# A nanobody against a helical face of SdhE

A tyrosine with acidic neighbors stood out on one helix of the target, the FAD assembly factor SdhE from Hyphomicrobiales. A nanobody of 125 residues was modelled against this surface.

Target sequence: MIASKAVSCGLDIRRRRIFFRAWHRGIREMDLIFGRYANTHIARLDSKQLDELEYIMSFEDRDLLSWIIGEVKTPNNVDTPIFRDILAYRAGFYLINDRIL

Starting nanobody: DVQLVESGGGLVQPGGSLRLSCAASGFSFQYYAMGWFRQAPGKEREFIGAIDPPGDRTYYADSEQGRFTISRDNSKNTLYLQMNSLRPEDTAVYYCAKSAEPSYDARDEDEFDYWGQGTLVTVSS

Co-folded model of the target and the binder:
């Protein structure tokens, strides 16, 4: 069993749906970015933060990835607290496992 | 609890203009697409159009002929419908609608699942 997917046990229906969508984006790199974030944060996000997370996740993966890795400037309507938290979480994760500037 | 409260309806003469407002509460207005529907007496509810969460793009039903403009003010949690060149066939109850999920580009009528109580617009001489 992948430990990350076991985290969904005990979540309400909305959080389970978001958690599932986070791990099933269809591109391995995007699954890891959103899935790992969800593993850590999904249980503690409030209703407003869940709205924002779902909004961010509604964008196309190619666009999201280009913003996350910095190849394209993040639009103002995407540059939100949750998006910045995702960036910070990913950066911290890579600092532990693989150095990234 | 989600609430959508429409206002601004009333009696207006043919050729007139009217601006409807929809006050929203109980959800993060800025992350949801919003829409307008109407229902004339004895007819099915009809989609007018939608506006994306930032308010940058609007989508109108194919039957719309450029007389109506949808806008929103996210700082006031308010959706607007500007109606110009009103005709007697525009007489209907007008409903504000909220998309089922937060989404950057919700634009089809099937994506809306919550409506307010409506405001009556009567176009008559």
């Amino acid at each position: 069993m992948i430990a990350s997917k076991a985290v969904s046990c005990g979540l309400d229906i909305r959080r389970r749906r978001i958690f599932f969508r986070a791990w099933h984006r269809g591109i391995r790199e995007m699954d890891l970015i959103f899935g790992r974030y969800a593993n850590t944060h999904i249980a503690r996000l409030d209703s407003k933060q869940l709205d924002e997370l779902e909004y961010i996740m509604s964008f196309e993966d190619r666009d999201l990835l280009s913003w996350i890795i910095g190849e394209v400037k993040t639009p103002n309507n995407v540059d939100t607290p949750i998006f910045r938290d995702i960036l910070a979480y990913r950066a911290g994760f890579y600092l532990i496992n693989d150095r990234i500037l | 609890d989600v609430q959508l409260v429409e206002s601004g309806g009333g009696l207006v003469q043919p050729g007139g203009s009217l601006r409807l407002s929809c006050a929203a509460s109980g959800f993060s207005f800025q992350y949801y697409a919003m829409g307008w529907f109407r229902q004339a007496p004895g007819k099915e509810r009809e989609f007018i159009g939608a506006i994306d969460p930032p308010g940058d793009r609007t989508y109108y039903a194919d039957s719309e002929q450029g007389r109506f403009t949808i806008s929103r003010d996210n700082s006031k949690n308010t959706l607007y419908l500007q109606m110009n060149s009103l005709r007697p066939e525009d007489t209907a109850v007008y409903y504000c609608a909220k998309s089922a999920e937060p989404s950057y580009d919700a634009r089809d009528e099937d994506e809306f699942d919550y409506w307010g109580q409506g405001t009556l617009v009567t176009v008559s001489s």

All structures and effects described here were predicted by computation, and none was tested at the bench. Numbering runs sequentially along each chain, without an antibody scheme. Target residues are labelled as such, and all others belong to the nanobody.

At the start, CDR1 lay against target Asp51, Glu52 and Tyr55, CDR2 met target Tyr55 and Asn77, and CDR3 followed the helix toward target Phe59. Each mutant was made from the best design so far and compared with it.

## CDR1 and CDR3 along the helix

The mutant p.Tyr31Lys/p.Ser103His was predicted to destabilize the complex greatly. Tyr31 had rested against target Asp51, Glu52 and Tyr55, hydrogen-bonding to the glutamate, while Ser103 had only grazed target Tyr55 and Ser58. The mutant could not be placed reliably, and the two effects could not be separated.

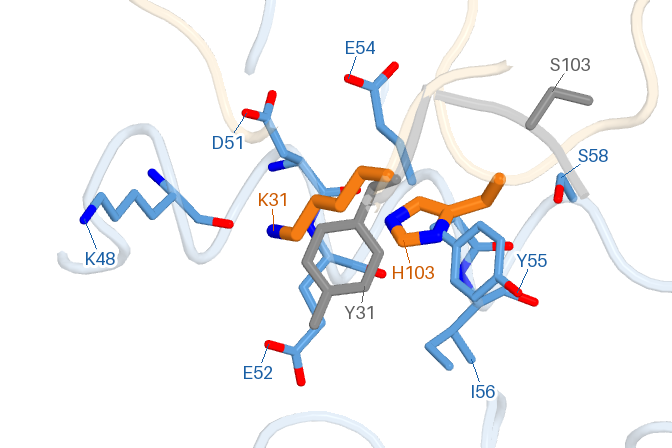
The p.Tyr31Lys/p.Ser103His mutant is overlaid on the earlier pose, with old side chains gray, new ones orange and target residues, including Glu52, Tyr55 and Ser58, blue. These views use one predicted model apiece and draw its polar contacts as dashes; some don't hold up in repeat predictions, and the text doesn't count them.

The pair p.Tyr31Phe/p.Tyr104Ala was predicted to be harmless, but brought no gain and was not kept. Phe31 preserved the ring's packing without the hydrogen bond to target Glu52. Ala104, like the tyrosine, touched target Phe59 and bonded through its backbone to target Ser58, now also packing against that serine. Neither tyrosine's hydroxyl appeared essential.

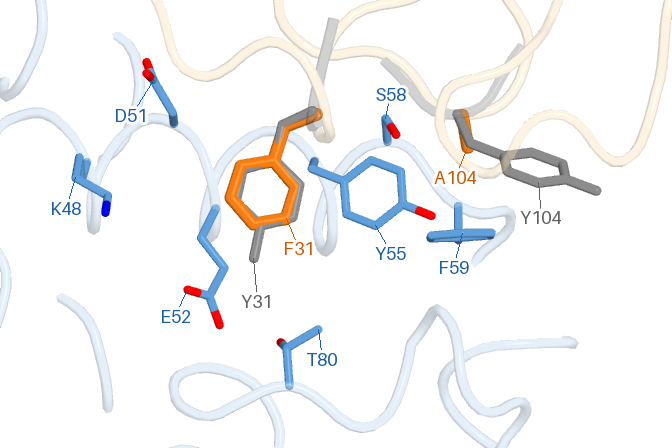
The p.Tyr31Phe/p.Tyr104Ala substitutions are shown with target Glu52, Tyr55, Ser58 and Phe59.

For p.Tyr31Leu, the predicted effect was strongly negative, and no dependable binding arrangement emerged. Leucine is hydrophobic but branched, so the failure suggested that the surface around target Tyr55 suited a flat ring more than just any greasy side chain.

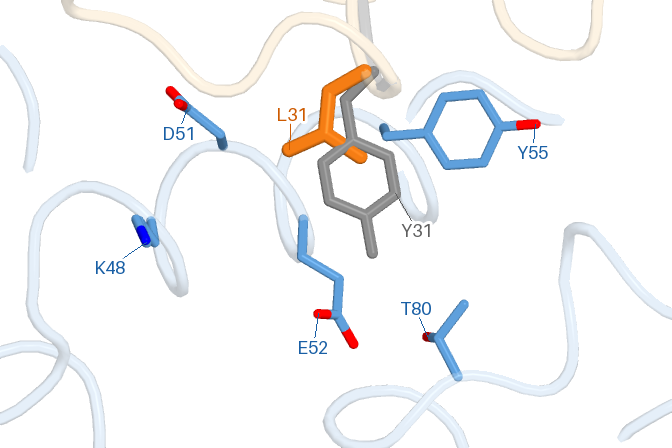
Here p.Tyr31Leu is laid onto the earlier pose beside target Asp51, Glu52 and Tyr55.

Alone, p.Tyr31Lys was computed to be highly unfavorable, again leaving the placement uncertain. A positive charge might seem a natural partner for target Asp51 and Glu52, but it apparently could not replace the ring's packing. This substitution would have sufficed to explain the first mutant's result.

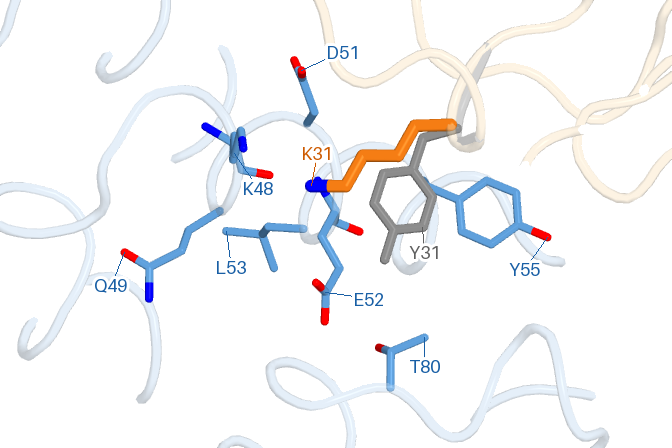
The earlier pose carries p.Tyr31Lys near target Asp51, Glu52 and Tyr55.

The mutant p.Ser28Ala/p.Tyr104His was predicted to stabilize the complex and became the best design so far. Ser28 had touched and hydrogen-bonded to target Asp51; Ala28 bonded to it through the backbone and also packed against target Lys48. His104 retained the contacts with target Ser58 and Phe59, adding packing against target Tyr55 and a hydrogen bond to the serine's backbone, as a compact polar ring can. Either substitution, or both, could have supplied the gain.

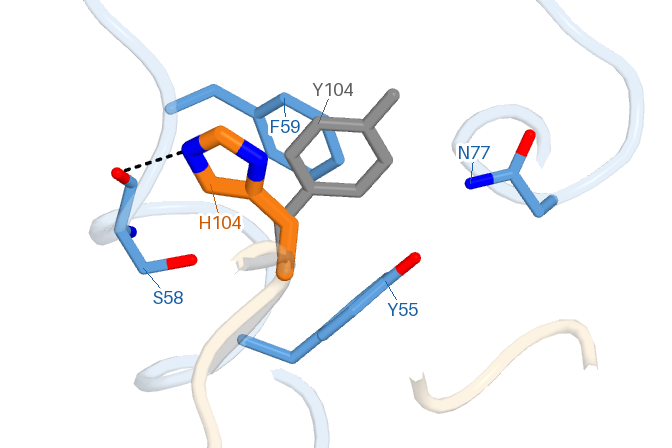
The p.Tyr104His substitution is shown among target Tyr55, Ser58, Phe59 and Asn77.

## CDR2 and the target loop

The substitution p.Pro54Arg was computed to be neutral and was not carried forward. Pro54 had leaned on target Asn77, and arginine kept that contact while adding a hydrogen bond. The cost of ordering a long, flexible side chain may have offset the new bond.

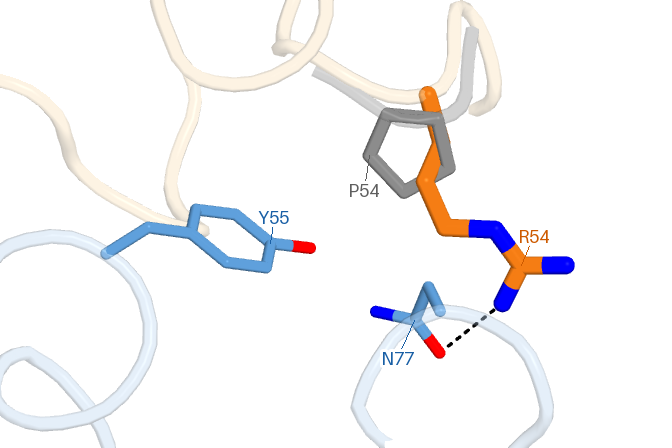
Target Tyr55 and Asn77 are drawn beside p.Pro54Arg.

## Around the acidic patch

By the score, p.Phe27Thr/p.Ala28Val was far inferior. Phe27 had only brushed target Lys48 and Asp51, whereas Ala28 had sat directly against them. Valine might have crowded that spot, or losing phenylalanine might have unsettled CDR1, but there was no trustworthy complex to decide between these readings.

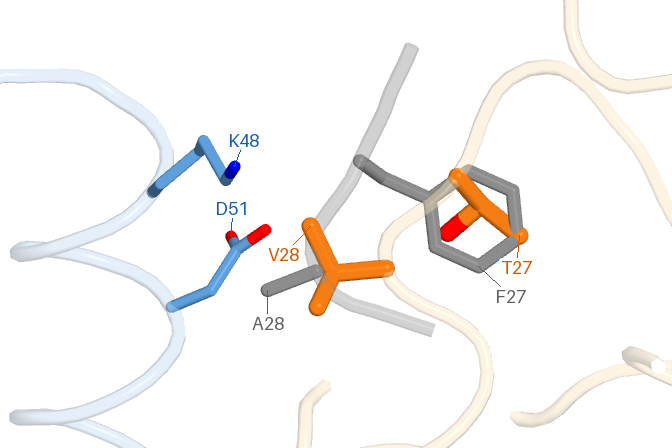
The p.Phe27Thr/p.Ala28Val pair appears with target Lys48 and Asp51.

The substitution p.Tyr32Ala was predicted to be harmful. Tyr32 had packed against and hydrogen-bonded to target Asp51, while alanine made no lasting contact. CDR3 changed too: Pro102 traded target Asp51 for target Ser58, and His104 lost its packing against target Tyr55 and its own backbone's bond to target Ser58. Bulk at position 32 thus seemed to help seat the neighboring loop.

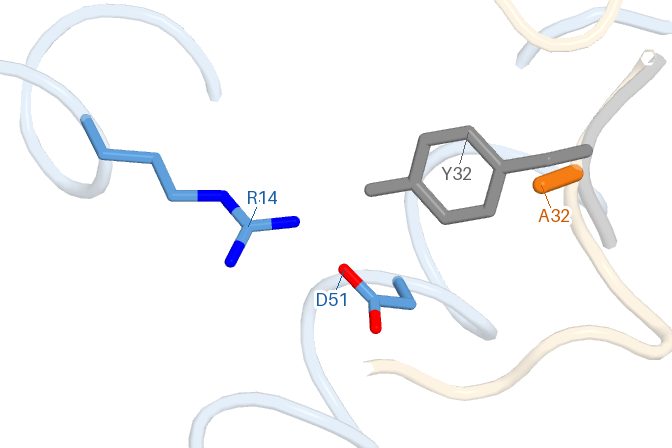
Target Arg14 and Asp51 are shown next to p.Tyr32Ala.

With p.Tyr31Phe/p.Glu101Thr, the predicted effect was negligible, and neither substitution was kept. Phe31 held on to target Asp51, Glu52 and Tyr55 but missed target Thr80, which Tyr31 had by then reached. Glu101 had formed salt bridges with target Arg17 and Arg21 while lying near the like-charged target Glu54; threonine merely skimmed that glutamate. Lost attraction and relieved repulsion may have roughly cancelled.

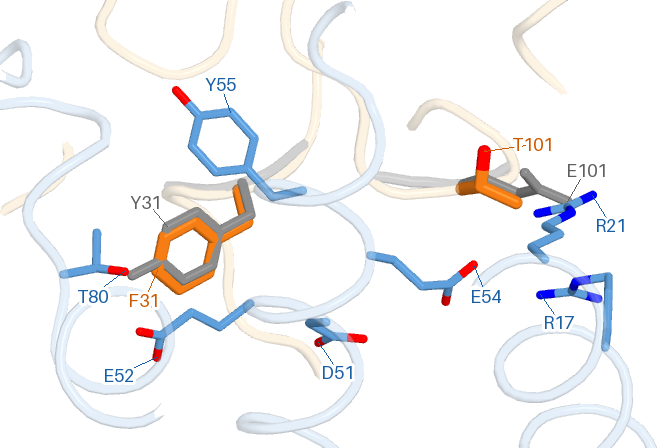
The p.Tyr31Phe/p.Glu101Thr pair is drawn with target Arg17, Arg21, Glu54, Tyr55 and Thr80.

The combination p.Tyr32Phe/p.Ser103Asp was computed to be very unfavorable and yielded no credible placement. It removed the hydroxyl from the ring facing target Asp51 and put a negative charge where serine had lightly touched target Tyr55 and Ser58. This mutant alone could not show which mattered.

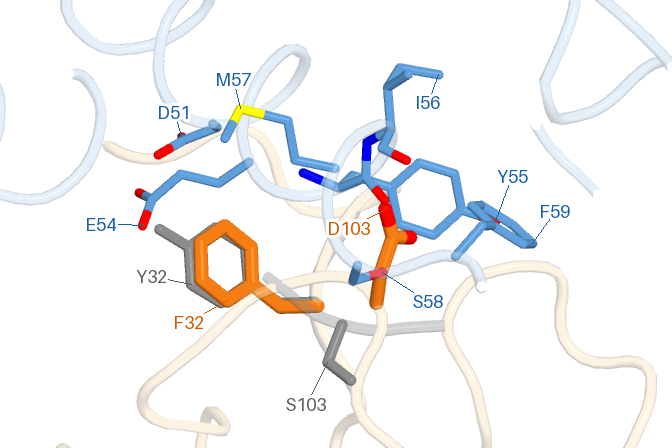
The p.Tyr32Phe/p.Ser103Asp mutant is overlaid on the earlier pose by target Asp51, Glu54, Tyr55 and Ser58.

On its own, p.Tyr32Phe was predicted to be helpful, and it joined the best design so far. The ring still lay against target Asp51, without the hydrogen bond, which perhaps had not repaid the cost of taking the hydroxyl out of water. The result also implicated Asp103 in the preceding loss, possibly through repulsion from the acidic helix.

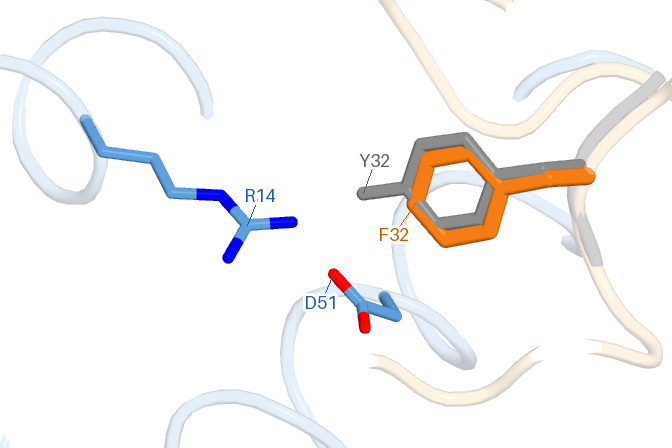
The p.Tyr32Phe substitution is seen beside target Arg14 and Asp51.

The mutant p.Gly26Asp/p.Tyr31Arg was predicted to destabilize the complex severely, leaving its geometry unresolved. Gly26 had made no persistent contact, whereas Tyr31 had fitted against target Asp51, Glu52, Tyr55 and Thr80. Losing the ring was the likelier cause, although replacing a flexible glycine could also have strained the loop.

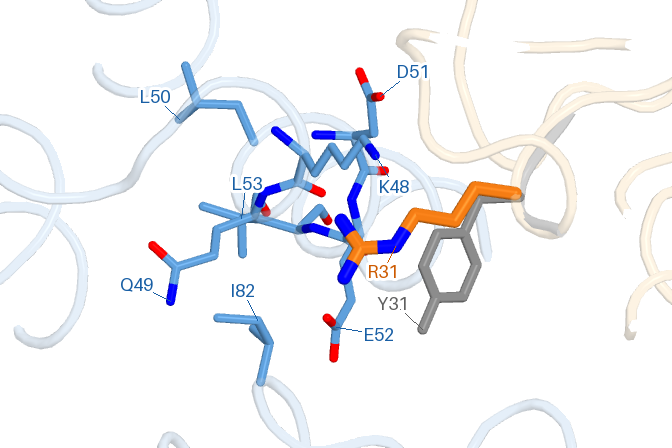
The p.Tyr31Arg substitution is laid onto the earlier pose near target Lys48, Asp51 and Glu52.

A strongly negative effect was predicted for p.Tyr31Arg/p.Glu101Ser, which could not be positioned with confidence. It gave up both the ring and the carboxylate that had paired with target Arg21. Since an earlier mutant had tolerated losing Glu101, suspicion fell mainly on Arg31, though it was never tried alone.

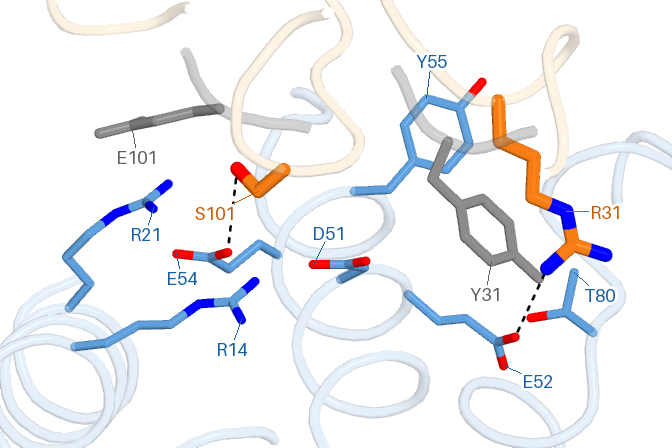
Target Arg21, Asp51, Glu54 and Tyr55 accompany p.Tyr31Arg/p.Glu101Ser.

## The rings around target Tyr55

The pair p.Pro53Val/p.Pro102Met was far inferior by the score and gave no reliable complex. Both prolines had touched target Tyr55, and Pro102 had also met target Asp51 and Glu54. Proline offers a compact surface and restricts the backbone, so either replacement might have disturbed both packing and loop shape.

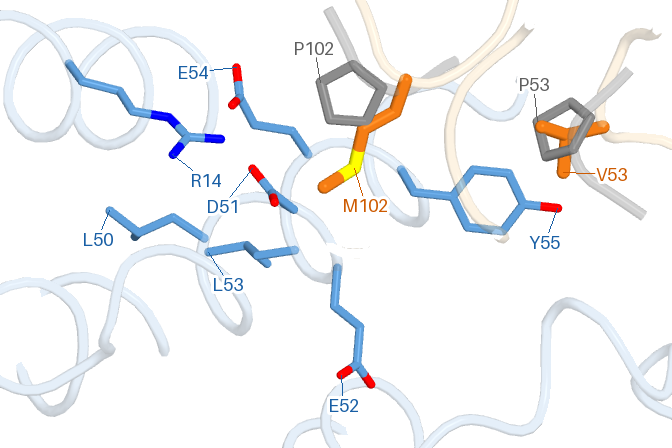
The earlier pose carries p.Pro53Val/p.Pro102Met alongside target Asp51, Glu54 and Tyr55.

The single substitution p.Pro102Tyr was predicted to be very harmful. Where proline had nestled against the helix, tyrosine made only glancing contact with target Arg21 and Glu54. The salt bridge from Glu101 to target Arg21 vanished, as did the backbone bond from His104 to target Ser58. The larger ring apparently displaced CDR3.

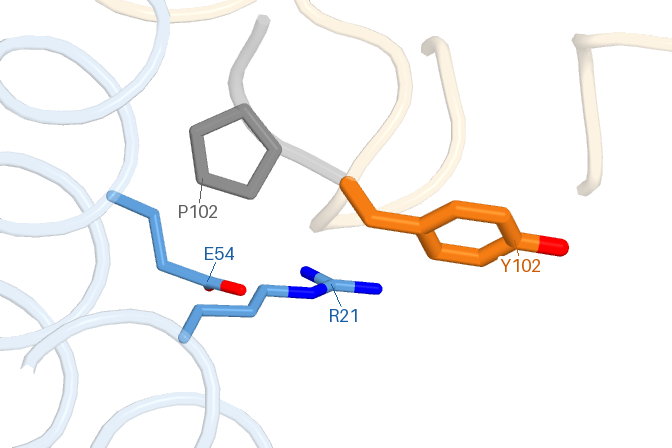
For p.Pro102Tyr, the old binder is laid onto the new pose near target Arg21 and Glu54.

The mutant p.Phe27Asp/p.Tyr31Lys was computed to be strongly unfavorable, with no convincing fit. Lysine had already been a poor replacement for the ring against target Tyr55, so little could be learned about aspartate at position 27, on the fringe of target Lys48 and Asp51.

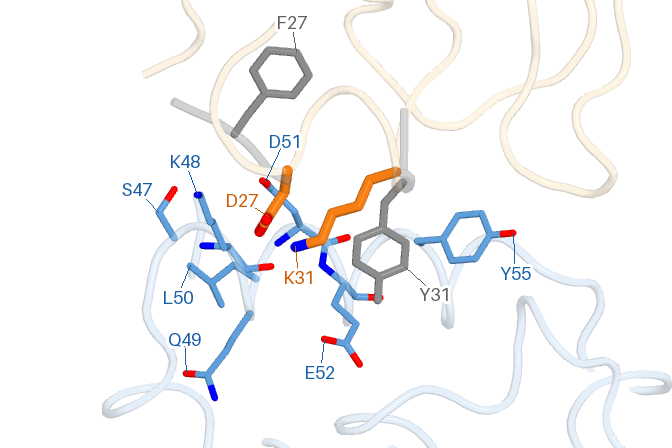
The p.Phe27Asp/p.Tyr31Lys mutant is superimposed on the earlier pose with target Lys48, Asp51, Glu52 and Tyr55.

For p.Pro102Lys, the predicted effect was large and negative, and the binding geometry was uncertain. Although the proline had faced target Asp51 and Glu54, an opposite charge did not compensate for its removal. As at position 31, shape seemed to outweigh charge.

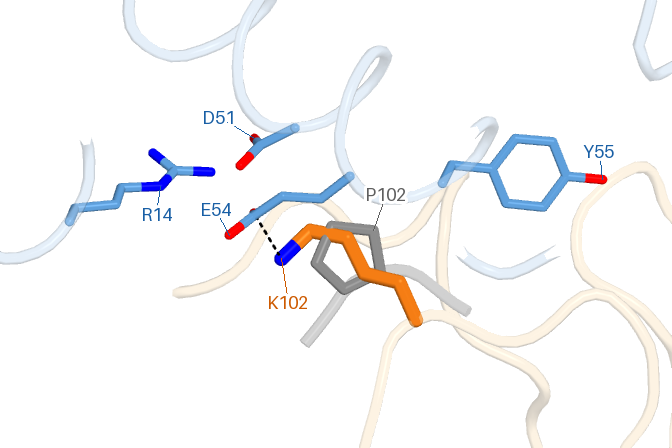
Target Asp51, Glu54 and Tyr55 are drawn around p.Pro102Lys.

The combination p.Tyr31Asn/p.Pro53Met was predicted to destabilize the complex greatly. Both original rings had bordered target Tyr55, and a small amide and a flexible chain probably made poor substitutes. No dependable structure resulted, and the share owed to Pro53 remained unknown.

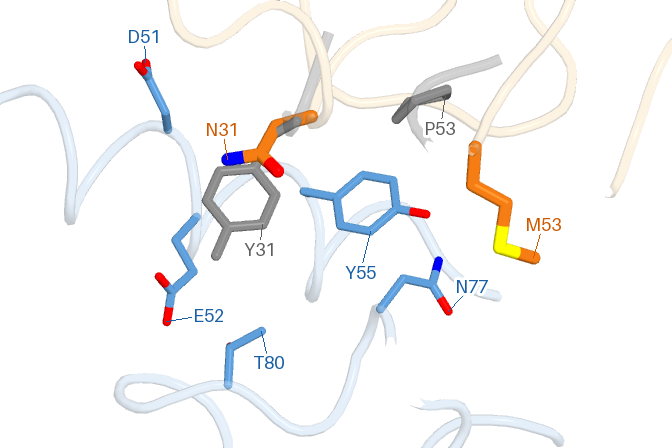
The p.Tyr31Asn/p.Pro53Met pair is shown with target Glu52, Tyr55, Asn77 and Thr80.

## CDR3 beyond the contact surface

The mutant p.Arg107Pro/p.Glu111Asp was superior by the score, and both substitutions were kept. Neither position touched the target consistently before or after, so contacts did not explain the gain. Proline may have stiffened CDR3, but neither substitution was examined separately.

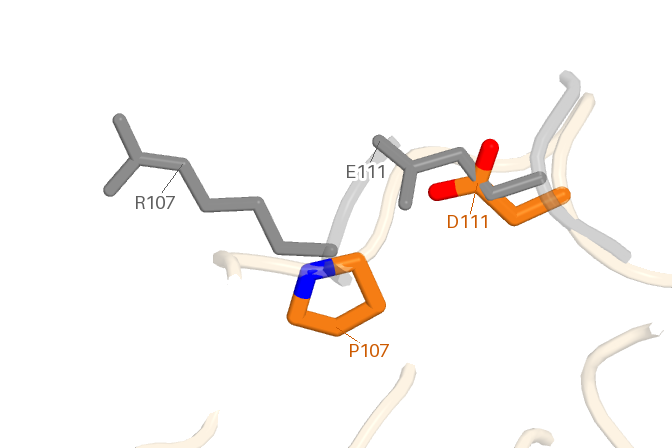
The p.Arg107Pro/p.Glu111Asp pair is shown with no target residue near enough to draw.

## The whole interface

The best design overall carried p.Ser28Ala/p.Tyr32Phe/p.Tyr104His/p.Arg107Pro/p.Glu111Asp. It was far superior to the start by the score, and its interface was predicted with confidence.

Final nanobody: DVQLVESGGGLVQPGGSLRLSCAASGFAFQYFAMGWFRQAPGKEREFIGAIDPPGDRTYYADSEQGRFTISRDNSKNTLYLQMNSLRPEDTAVYYCAKSAEPSHDAPDEDDFDYWGQGTLVTVSS

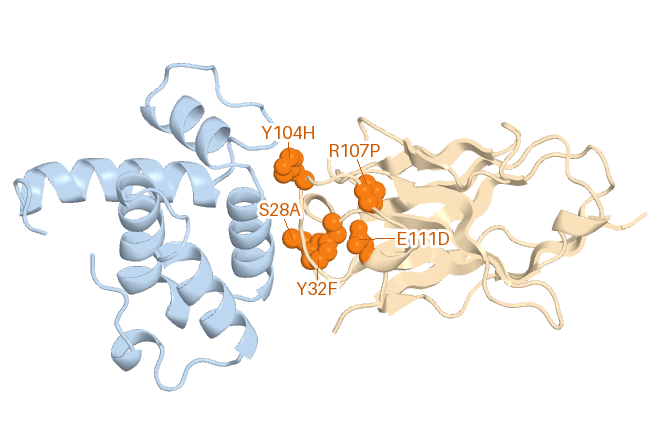
The final complex is shown with the target pale blue, the binder pale orange and side chains that differ from the start as orange spheres.

The predictions favored a binder that fitted rings and compact side chains around target Asp51 and Tyr55. In CDR1, that meant tyrosine or phenylalanine at position 31, phenylalanine at 32 and probably a small residue at 28. In CDR3, they favored proline at 102 and a backbone hydrogen bond from 104 to target Ser58. His104 was favorable together with Ala28, as was Pro107 with Asp111. Pro53 seemed worth retaining against target Tyr55, although it was never changed alone, while positions 54 and 101 appeared more forgiving.

The predictions disfavored nonaromatic residues at 31, alanine at 32, long or bulky residues at 102 and probably aspartate at 103. Despite the acidic helix, trading a well-packed ring at 31 or 102 for a positive charge was consistently computed to be unfavorable.